# A minibinder for 6-carboxy-5,6,7,8-tetrahydropterin synthase

The starting design is a 64-residue helical minibinder. It lays its second and third helices against a patch of helix, strand and loop on 6-carboxy-5,6,7,8-tetrahydropterin synthase from Lactobacillales. Every structure and effect described here comes from computer prediction, and none is measured.

Target sequence: MIITKTFSFDMAHMLDGHDGKCNNLHGHTYQLKVALQGNVCQTGAKSGMIRDYGDIKQCVKMTILDFFDHAFVYDETREIERQIATLLANDGRKIYRLTKRTTAENISQVIFRLLKSHMPELTYIELFETQSSSCIYGEVDEK

Starting design: GNMTRRERAEELADRVFEIAEKEGVEVTITREQLTRLIEASPTDDLEEWMEQILANYRRKAANQ

Backbone model:
């Protein structure tokens, strides 16, 4: 049995070195689905649940939404991306640093690993960059 | 090494709370939650990840 909850956040980025339009600064409203698998609790105030949805919401807020929402997410290995991030940070704007290109695949791995550390029941996440494009990353992809 | 990843994360969480107290910055999560967040760093550079976390709390305080 799998339970899911969906969240939304906005980020701006660029893919420096990309040969198409994504090399320009642009943004997405990401949709994040978190999927938890486990045994249904048999006793107590949480009886009948794998995990309380309010607990899932708080965990995603403190690990993902508080850091990602309305941030400029950037690849630290790209000089132009670092220069933009520095300008923004010096003016008190929200940034988020990655060690790799800010593709949906790389962002999904970061999200899964951050959430997994606080939700052992997490089996996968799905990150939608658009309504029609998503990346699924989960426990089966961890080696 | 000399310290486990968890022990390093605990030390860095303590440092965040010390800095936050001195600067009047609110940390809205528990010490255990912050420790787990630091331990989950995308890389082995826990201190750099801690600095990103702290910058986020400083920014929230400045926007209040």
């Amino acid at each position: 049995m799998i339970i899911t909850k969906t969240f939304s956040f906005d980020m701006a980025h660029m893919l420096d070195g990309h040969d198409g339009k994504c090399n320009n600064l642009h943004g997405h409203t990401y949709q994040l689905k978190v999927a938890l698998q486990g045994n249904v609790c048999q006793t107590g105030a949480k009886s009948g649940m794998i995990r309380d949805y309010g607990d899932i919401k708080q965990c995603v807020k403190m690990t993902i939404l508080d850091f990602f929402d309305h941030a400029f997410v950037y690849d630290e290995t790209r000089e132009i991306e670092r220069q933009i991030a520095t300008l923004l940070a010096n003016d008190g704007r929200k940034i988020y640093r990655l060690t790799k290109r800010t593709t949906a695949e790389n962002i999904s791995q970061v999200i899964f690993r951050l959430l997994k550390s606080h939700m052992p029941e997490l089996t996968y996440i799905e990150l939608f960059e658009t309504q029609s494009s998503s990346c699924i990353y989960g426990e089966v992809d961890e080696k | 090494g000399n310290m486990t990843r968890r022990e390093r994360a605990e030390e860095l969480a303590d440092r965040v709370f010390e800095i936050a107290e001195k600067e009047g910055v609110e940390v809205t999560i528990t010490r255990e939650q912050l420790t787990r967040l630091i331990e989950a760093s995308p890389t082995d550079d826990l201190e750099e990840w801690m600095e990103q976390i702290l910058a986020n709390y400083r920014r929230k305080a400045a926007n209040q």

In helix 2 of the binder, Leu37 rests on the target's Thr63, Phe67 and His118, and Ala40 meets the target's Leu114. In helix 3, the binder's Trp49 lies against the target's Tyr96 and Leu114, and its Ile53 against Phe67. The binder's Glu48 and Lys60 form salt bridges with the target's Arg97 and Asp66, respectively.

Each candidate carries replacements in the binder. It is made from the best design so far and compared with it.

## Polar side chains on helices 2 and 3

Problem: What comes of changing arginine 36 to glutamine, glutamate 48 to methionine and lysine 60 to arginine?

Solution: The candidate ranks about the same, so the starting design stays. Gln36 still lies on the target's His118, and Arg60 still pairs with the target's Asp66. Met48 keeps contact with the target's Arg97 but cannot form the salt bridge, which suggests that this charge pair is dispensable, at least in this combination.

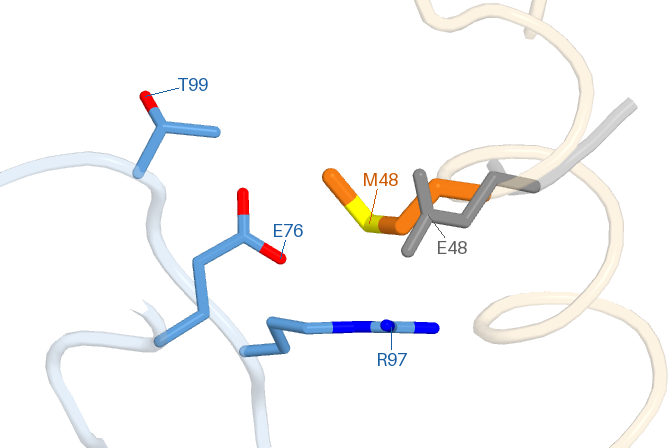
Glutamate 48 to methionine, with the old side chain gray, the new one orange and the target's Glu76, Arg97 and Thr99 blue. Throughout, dashed lines are the polar contacts of just the one model drawn; a bond that most other predictions lack is treated as absent in the text.

Problem: How does arginine 36 to lysine, in helix 2, fare alone?

Solution: It is predicted to be harmless but no gain, and is not kept. Both side chains are long and positive, and both rest against the target's His118.

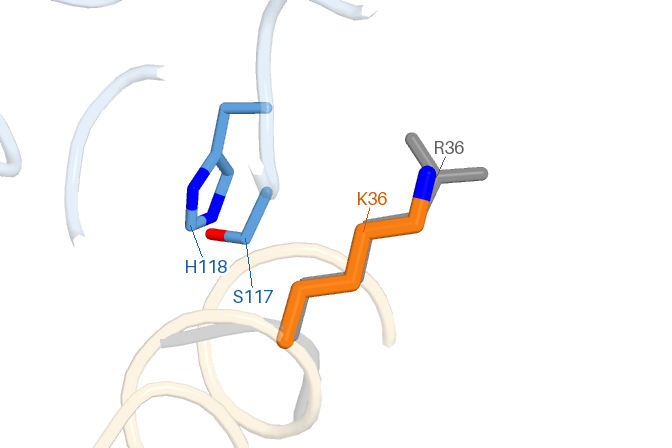
Arginine 36 to lysine, with the target's Ser117 and His118.

Problem: What does asparagine 56 to threonine do in helix 3?

Solution: The candidate is far more likely to bind, by the model, and becomes the best design so far. Asparagine hydrogen bonds to the backbone of the target's Asp66 and touches its Phe67. Threonine gives up the bond but stays on Phe67, which the binder's Trp49 now reaches too. A compact side chain bearing a methyl group may suit this aromatic surface better than an amide.

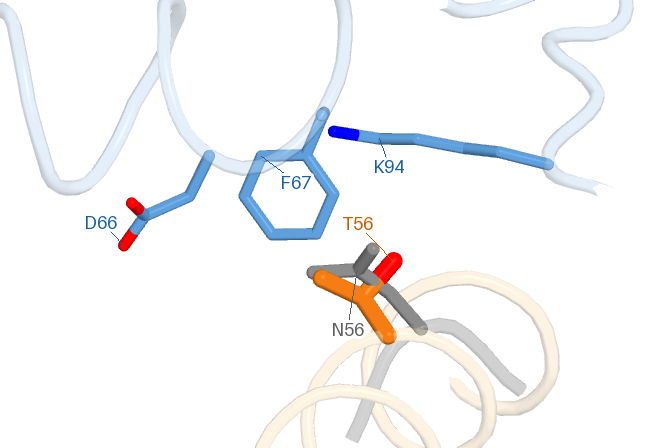
Asparagine 56 to threonine, with the target's Asp66, Phe67 and Lys94.

## Position 37 and its surroundings

Problem: What is the effect of leucine 37 to phenylalanine, in helix 2?

Solution: It ranks worse and is set aside. The ring keeps leucine's contacts with the target's Thr63, Phe67 and His118 and adds Leu114. However, the binder's Gln33 leaves the target's Met62, and its Arg36 leaves His118. With these neighbours, the extra bulk may cost more than it adds.

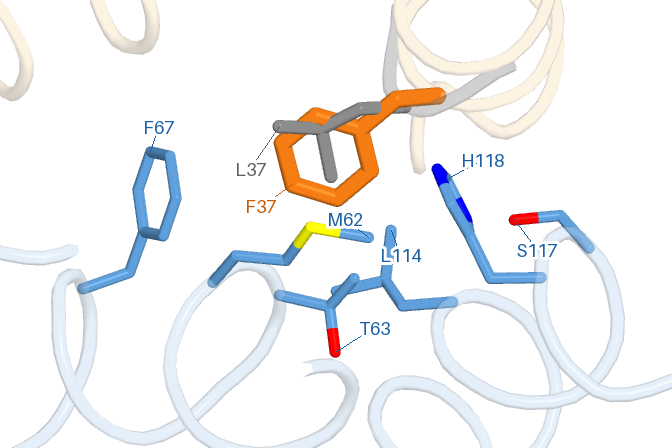
Leucine 37 to phenylalanine, with the target's Thr63, Phe67, Leu114 and His118.

Problem: And leucine 37 to asparagine?

Solution: This candidate scores far below the best design so far and is dropped. The model cannot place it on the target with confidence, so its contacts are unknown. Asparagine is close to leucine in size, but its polar amide is probably a poor partner for the target's Phe67.

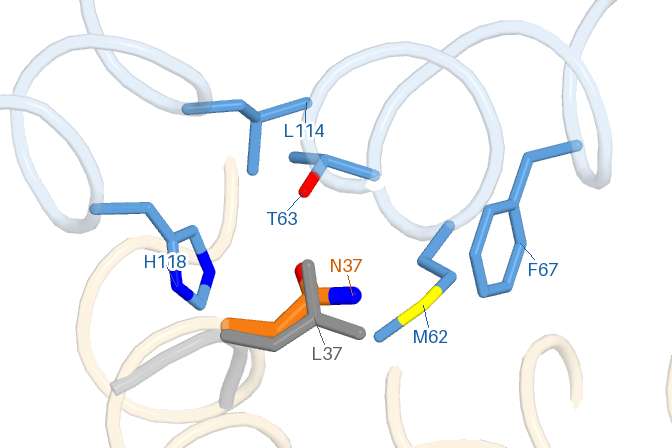
Leucine 37 to asparagine, with the target's Thr63, Phe67 and His118.

Problem: What happens when isoleucine 29 to methionine, leucine 37 to phenylalanine and serine 41 to glycine come together?

Solution: The calculation favors the set, and all three replacements are carried forward. In the loop before helix 2, Ile29 touches only the target's Met62, whereas the longer Met29 also reaches Thr63 and His118. Phe37 again adds the target's Leu114, and Gly41 grazes that residue, where serine has no lasting contact. The binder's Pro42 gains a backbone hydrogen bond with the target's Thr99. Since phenylalanine alone ranks worse, one or both companions seem to matter, but their shares cannot be separated.

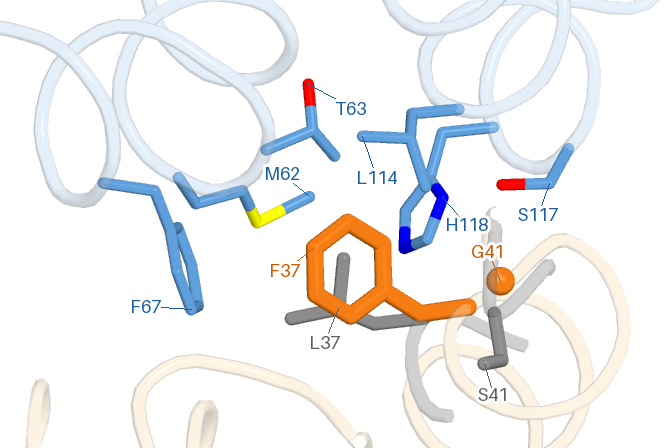
Leucine 37 to phenylalanine and serine 41 to glycine, with the target's Phe67, Leu114 and His118.

## Across the helical face

Problem: How do glutamine 33 to glutamate, alanine 40 to glutamate and glutamine 52 to leucine fare as a group?

Solution: They are predicted to be very harmful and are discarded. No reliable binding arrangement emerges. Before the change, Gln33 lies on the target's His118, Ala40 sits against its Leu114, and Gln52 hydrogen bonds to the backbone of its Arg97. Leucine cannot make that bond, and a charge beside Leu114 may be costly, but no single replacement can be blamed.

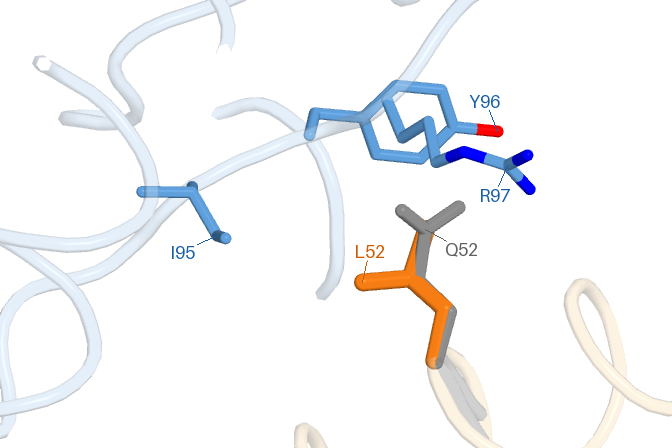
Glutamine 52 to leucine, laid onto the earlier design's pose, with the target's Ile95, Tyr96 and Arg97.

Problem: What follows from methionine 29 to isoleucine, glutamine 33 to glutamate and arginine 59 to alanine?

Solution: The candidate is far less likely to bind, by the model, and is not kept. Ile29 loses the target's Thr63, Glu33 touches His118 without the former backbone hydrogen bond, and Ala59 no longer reaches the target's Lys94. The binder's Pro42 and Gln52 also lose their hydrogen bonds to the target's Thr99 and Arg97. Glu33 features in both this candidate and the previous one, which makes it a suspect, though it is never tested alone.

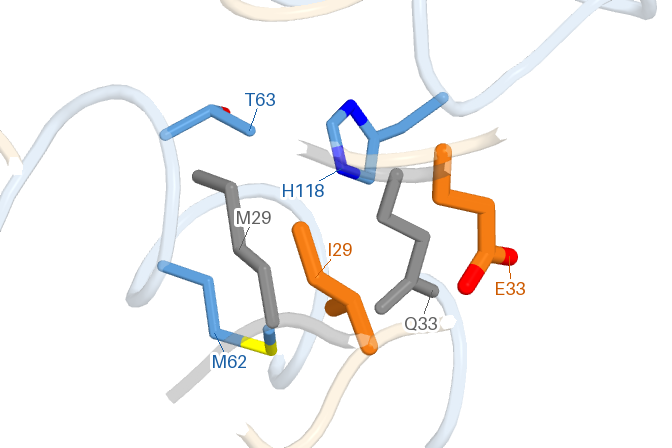
Methionine 29 to isoleucine and glutamine 33 to glutamate, with the target's Met62, Thr63 and His118.

Problem: What about alanine 40 to lysine, threonine 56 to glutamine and lysine 60 to isoleucine?

Solution: The calculation disfavors this trio, so the best design so far stands. Where alanine sits firmly on the target's Leu114, Lys40 only brushes Arg113, Leu114 and Ser117. Ile60 touches the target's Asp66 without a salt bridge. Gln56 restores the hydrogen bond to the Asp66 backbone and reaches the target's Lys94, yet these additions do not carry the group.

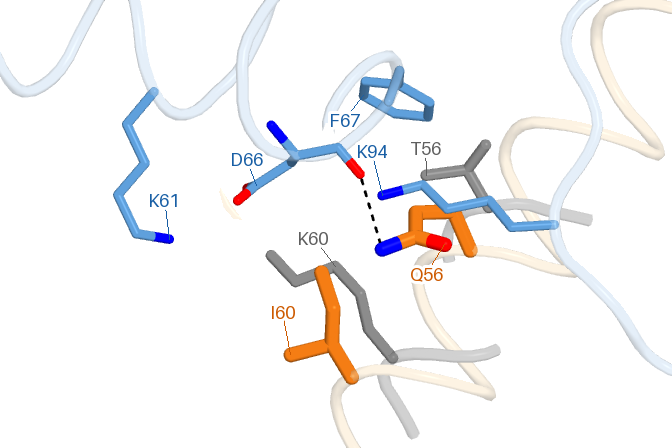
Threonine 56 to glutamine and lysine 60 to isoleucine, with the target's Lys61, Asp66, Phe67 and Lys94.

Problem: Where does phenylalanine 37 to isoleucine leave the design?

Solution: It ranks far worse, and Phe37 stays. Isoleucine keeps the target's Thr63, Leu114 and His118 but misses Phe67, which both leucine and phenylalanine reach. The binder's Met29, Pro42 and Trp49 also come away from the target's His118, Val110 and Leu114, respectively. Being hydrophobic appears insufficient here without the shape to reach Phe67.

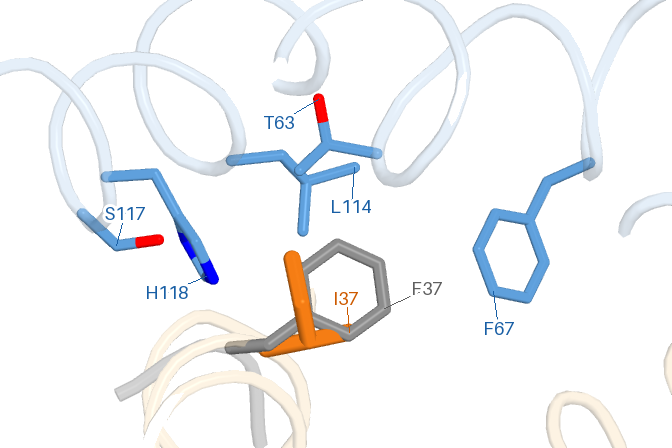
Phenylalanine 37 to isoleucine, with the target's Thr63, Phe67, Leu114 and His118.

Problem: What do glutamine 33 to tyrosine, alanine 40 to glycine and lysine 60 to phenylalanine do together?

Solution: The candidate scores far below the best design so far and is dropped. Tyr33 keeps the target's His118 and adds contact with Met62 and a hydrogen bond to Thr63, but the binder's Met29 loses His118. Gly40 hardly meets the target's Leu114, and Phe60 gives up the salt bridge with Asp66. Losing alanine's methyl group could loosen both the packing and the helix, although this is not isolated.

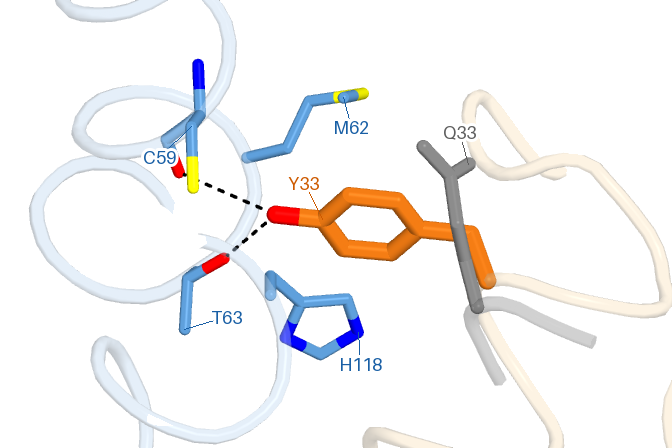
Glutamine 33 to tyrosine, with the target's Met62, Thr63 and His118.

## Helix 1 and the following loop

Problem: What is the result of threonine 28 to proline, in the loop?

Solution: It is predicted to be helpful, and the candidate becomes the best design so far. Both residues only skim the target's Met62, so the contacts do not explain the gain. Proline restricts the backbone and may steady the loop that carries Met29.

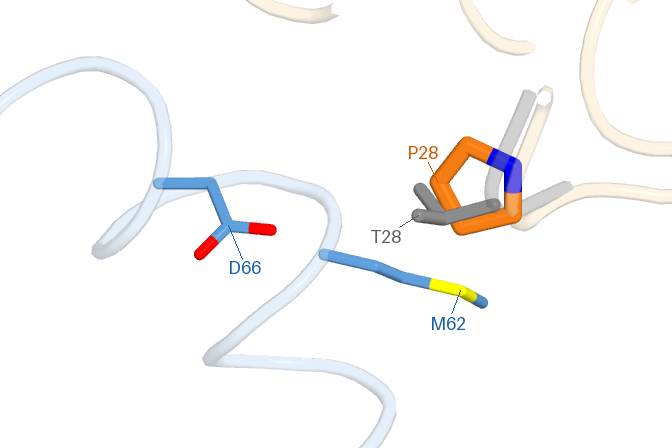
Threonine 28 to proline, with the target's Met62 and Asp66.

Problem: How does the design respond to glutamate 18 to alanine, in helix 1?

Solution: It ranks about level, and Glu18 stays. Neither residue has a lasting contact with the target, which probably explains the indifference.

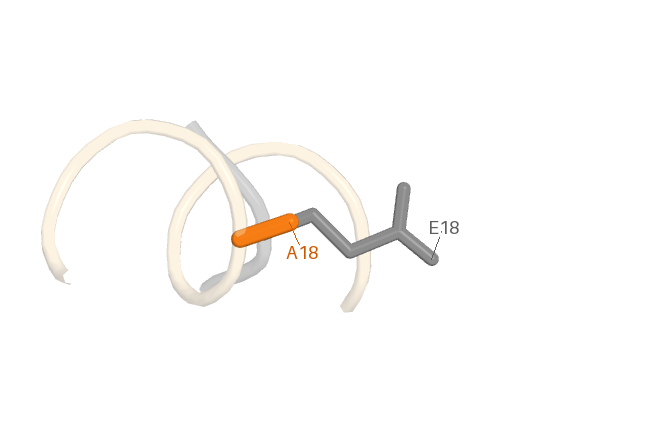
Glutamate 18 to alanine, with no target residue near enough to draw.

## Along helices 2 and 3

Problem: What does arginine 36 to valine bring?

Solution: The calculation has no real preference, and arginine remains. By now Arg36 hydrogen bonds to the backbone of the target's Ser117. Valine simply rests against that residue, so the bond seems to add little.

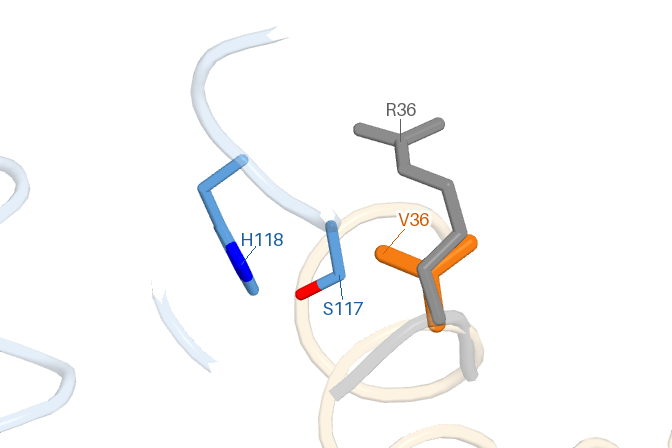
Arginine 36 to valine, with the target's Ser117 and His118.

Problem: How does tyrosine 57 to leucine, in helix 3, compare?

Solution: The candidate is less likely to bind, by the model, and is not kept. Tyrosine lightly touches the target's Phe67, while leucine makes no consistent contact. So faint a contact hardly explains the drop, and the ring may also support the binder's own fold.

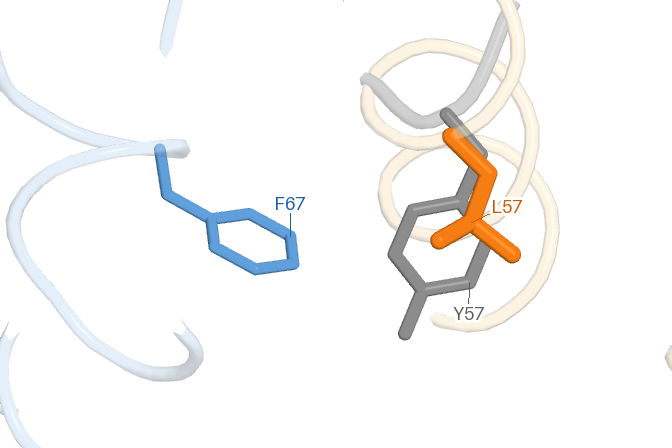
Tyrosine 57 to leucine, with the target's Phe67.

Problem: What about arginine 36 to tyrosine?

Solution: It scores alongside the best design so far, which stays. The ring only grazes the target's Ser117 and loses arginine's hydrogen bond. As with lysine and valine, side-chain chemistry seems to matter little here.

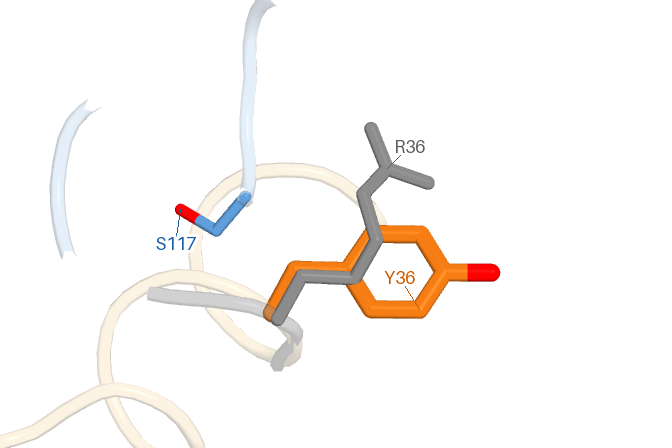
Arginine 36 to tyrosine, with the target's Ser117.

Problem: What happens with tryptophan 49 to leucine, in helix 3?

Solution: It is predicted to be harmless, without a gain, so Trp49 stays. Tryptophan spans the target's Phe67, Tyr96 and Leu114, and leucine holds none of them steadily. The binder's Tyr57 settles onto Phe67, and its Met29 trades the target's His118 for Thr63. These shifts may compensate, but the contacts do not fully explain the result.

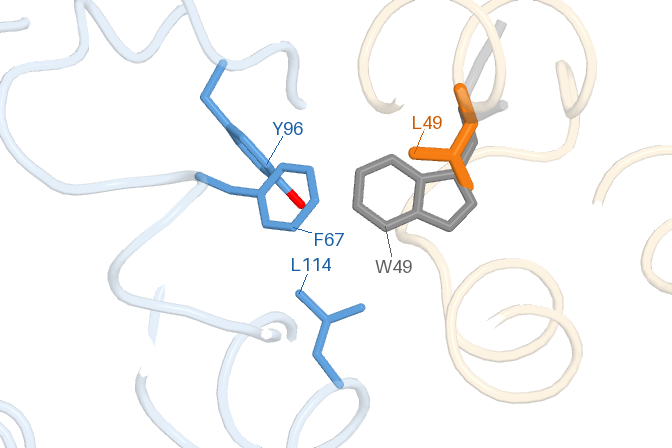
Tryptophan 49 to leucine, with the target's Phe67, Tyr96 and Leu114.

Problem: What is the effect of lysine 60 to methionine?

Solution: The candidate ranks about the same and is not adopted. Methionine stays against the target's Asp66. It loses the salt bridge but also removes a positive charge near the target's Lys61, and the two effects may cancel.

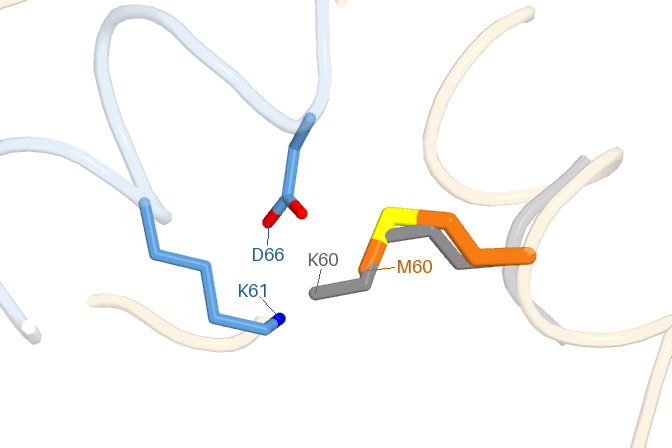
Lysine 60 to methionine, with the target's Lys61 and Asp66.

Problem: How does glutamine 52 to glutamate fare in helix 3?

Solution: The calculation disfavors it, and Gln52 stays. Glutamine lies against the target's Arg97 and hydrogen bonds to its backbone. Glutamate barely reaches Arg97 or Phe67 and forms no salt bridge, while the binder's Pro42 loses its bond to the target's Thr99. The amide's ability to donate a hydrogen bond is probably what is missed.

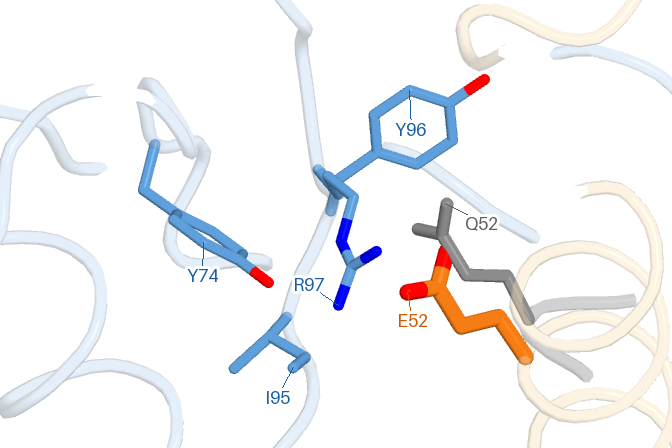
Glutamine 52 to glutamate, with the target's Tyr96 and Arg97.

## What this target wants

The best design overall carries Pro28, Met29, Phe37, Gly41 and Thr56. It ranks far better than the start, and its interface is predicted with confidence.

Final design: GNMTRRERAEELADRVFEIAEKEGVEVPMTREQLTRFIEAGPTDDLEEWMEQILATYRRKAANQ

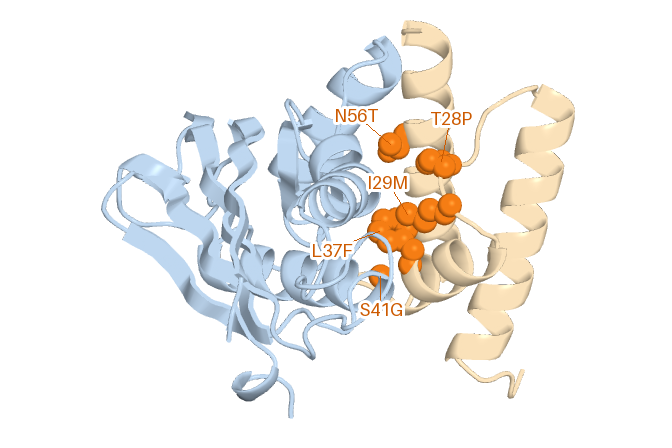
The whole final complex, with the target pale blue, the binder pale orange and the side chains that differ from the start as orange spheres.

The predictions favor a hydrophobic side chain at binder position 37 that reaches the target's Phe67 as well as Thr63 and His118. Phenylalanine is favored when introduced with Met29 and Gly41, but not alone. On helix 3, they favor a compact threonine at 56 against the target's Phe67, glutamine at 52 for the backbone of the target's Arg97, and tyrosine at 57. Proline is preferred at 28, in the loop.

The predictions argue against asparagine or isoleucine at 37, glutamate at 52 and leucine at 57. Gln33 and Ala40 look worth keeping, since every candidate that alters either ranks worse, though always alongside other replacements. Binder positions 18, 36, 49 and 60 tolerate the single replacements tried, and neither salt bridge appears essential. Overall, the model seems to reward a close fit around the target's Phe67, Leu114 and His118 more than charge pairing.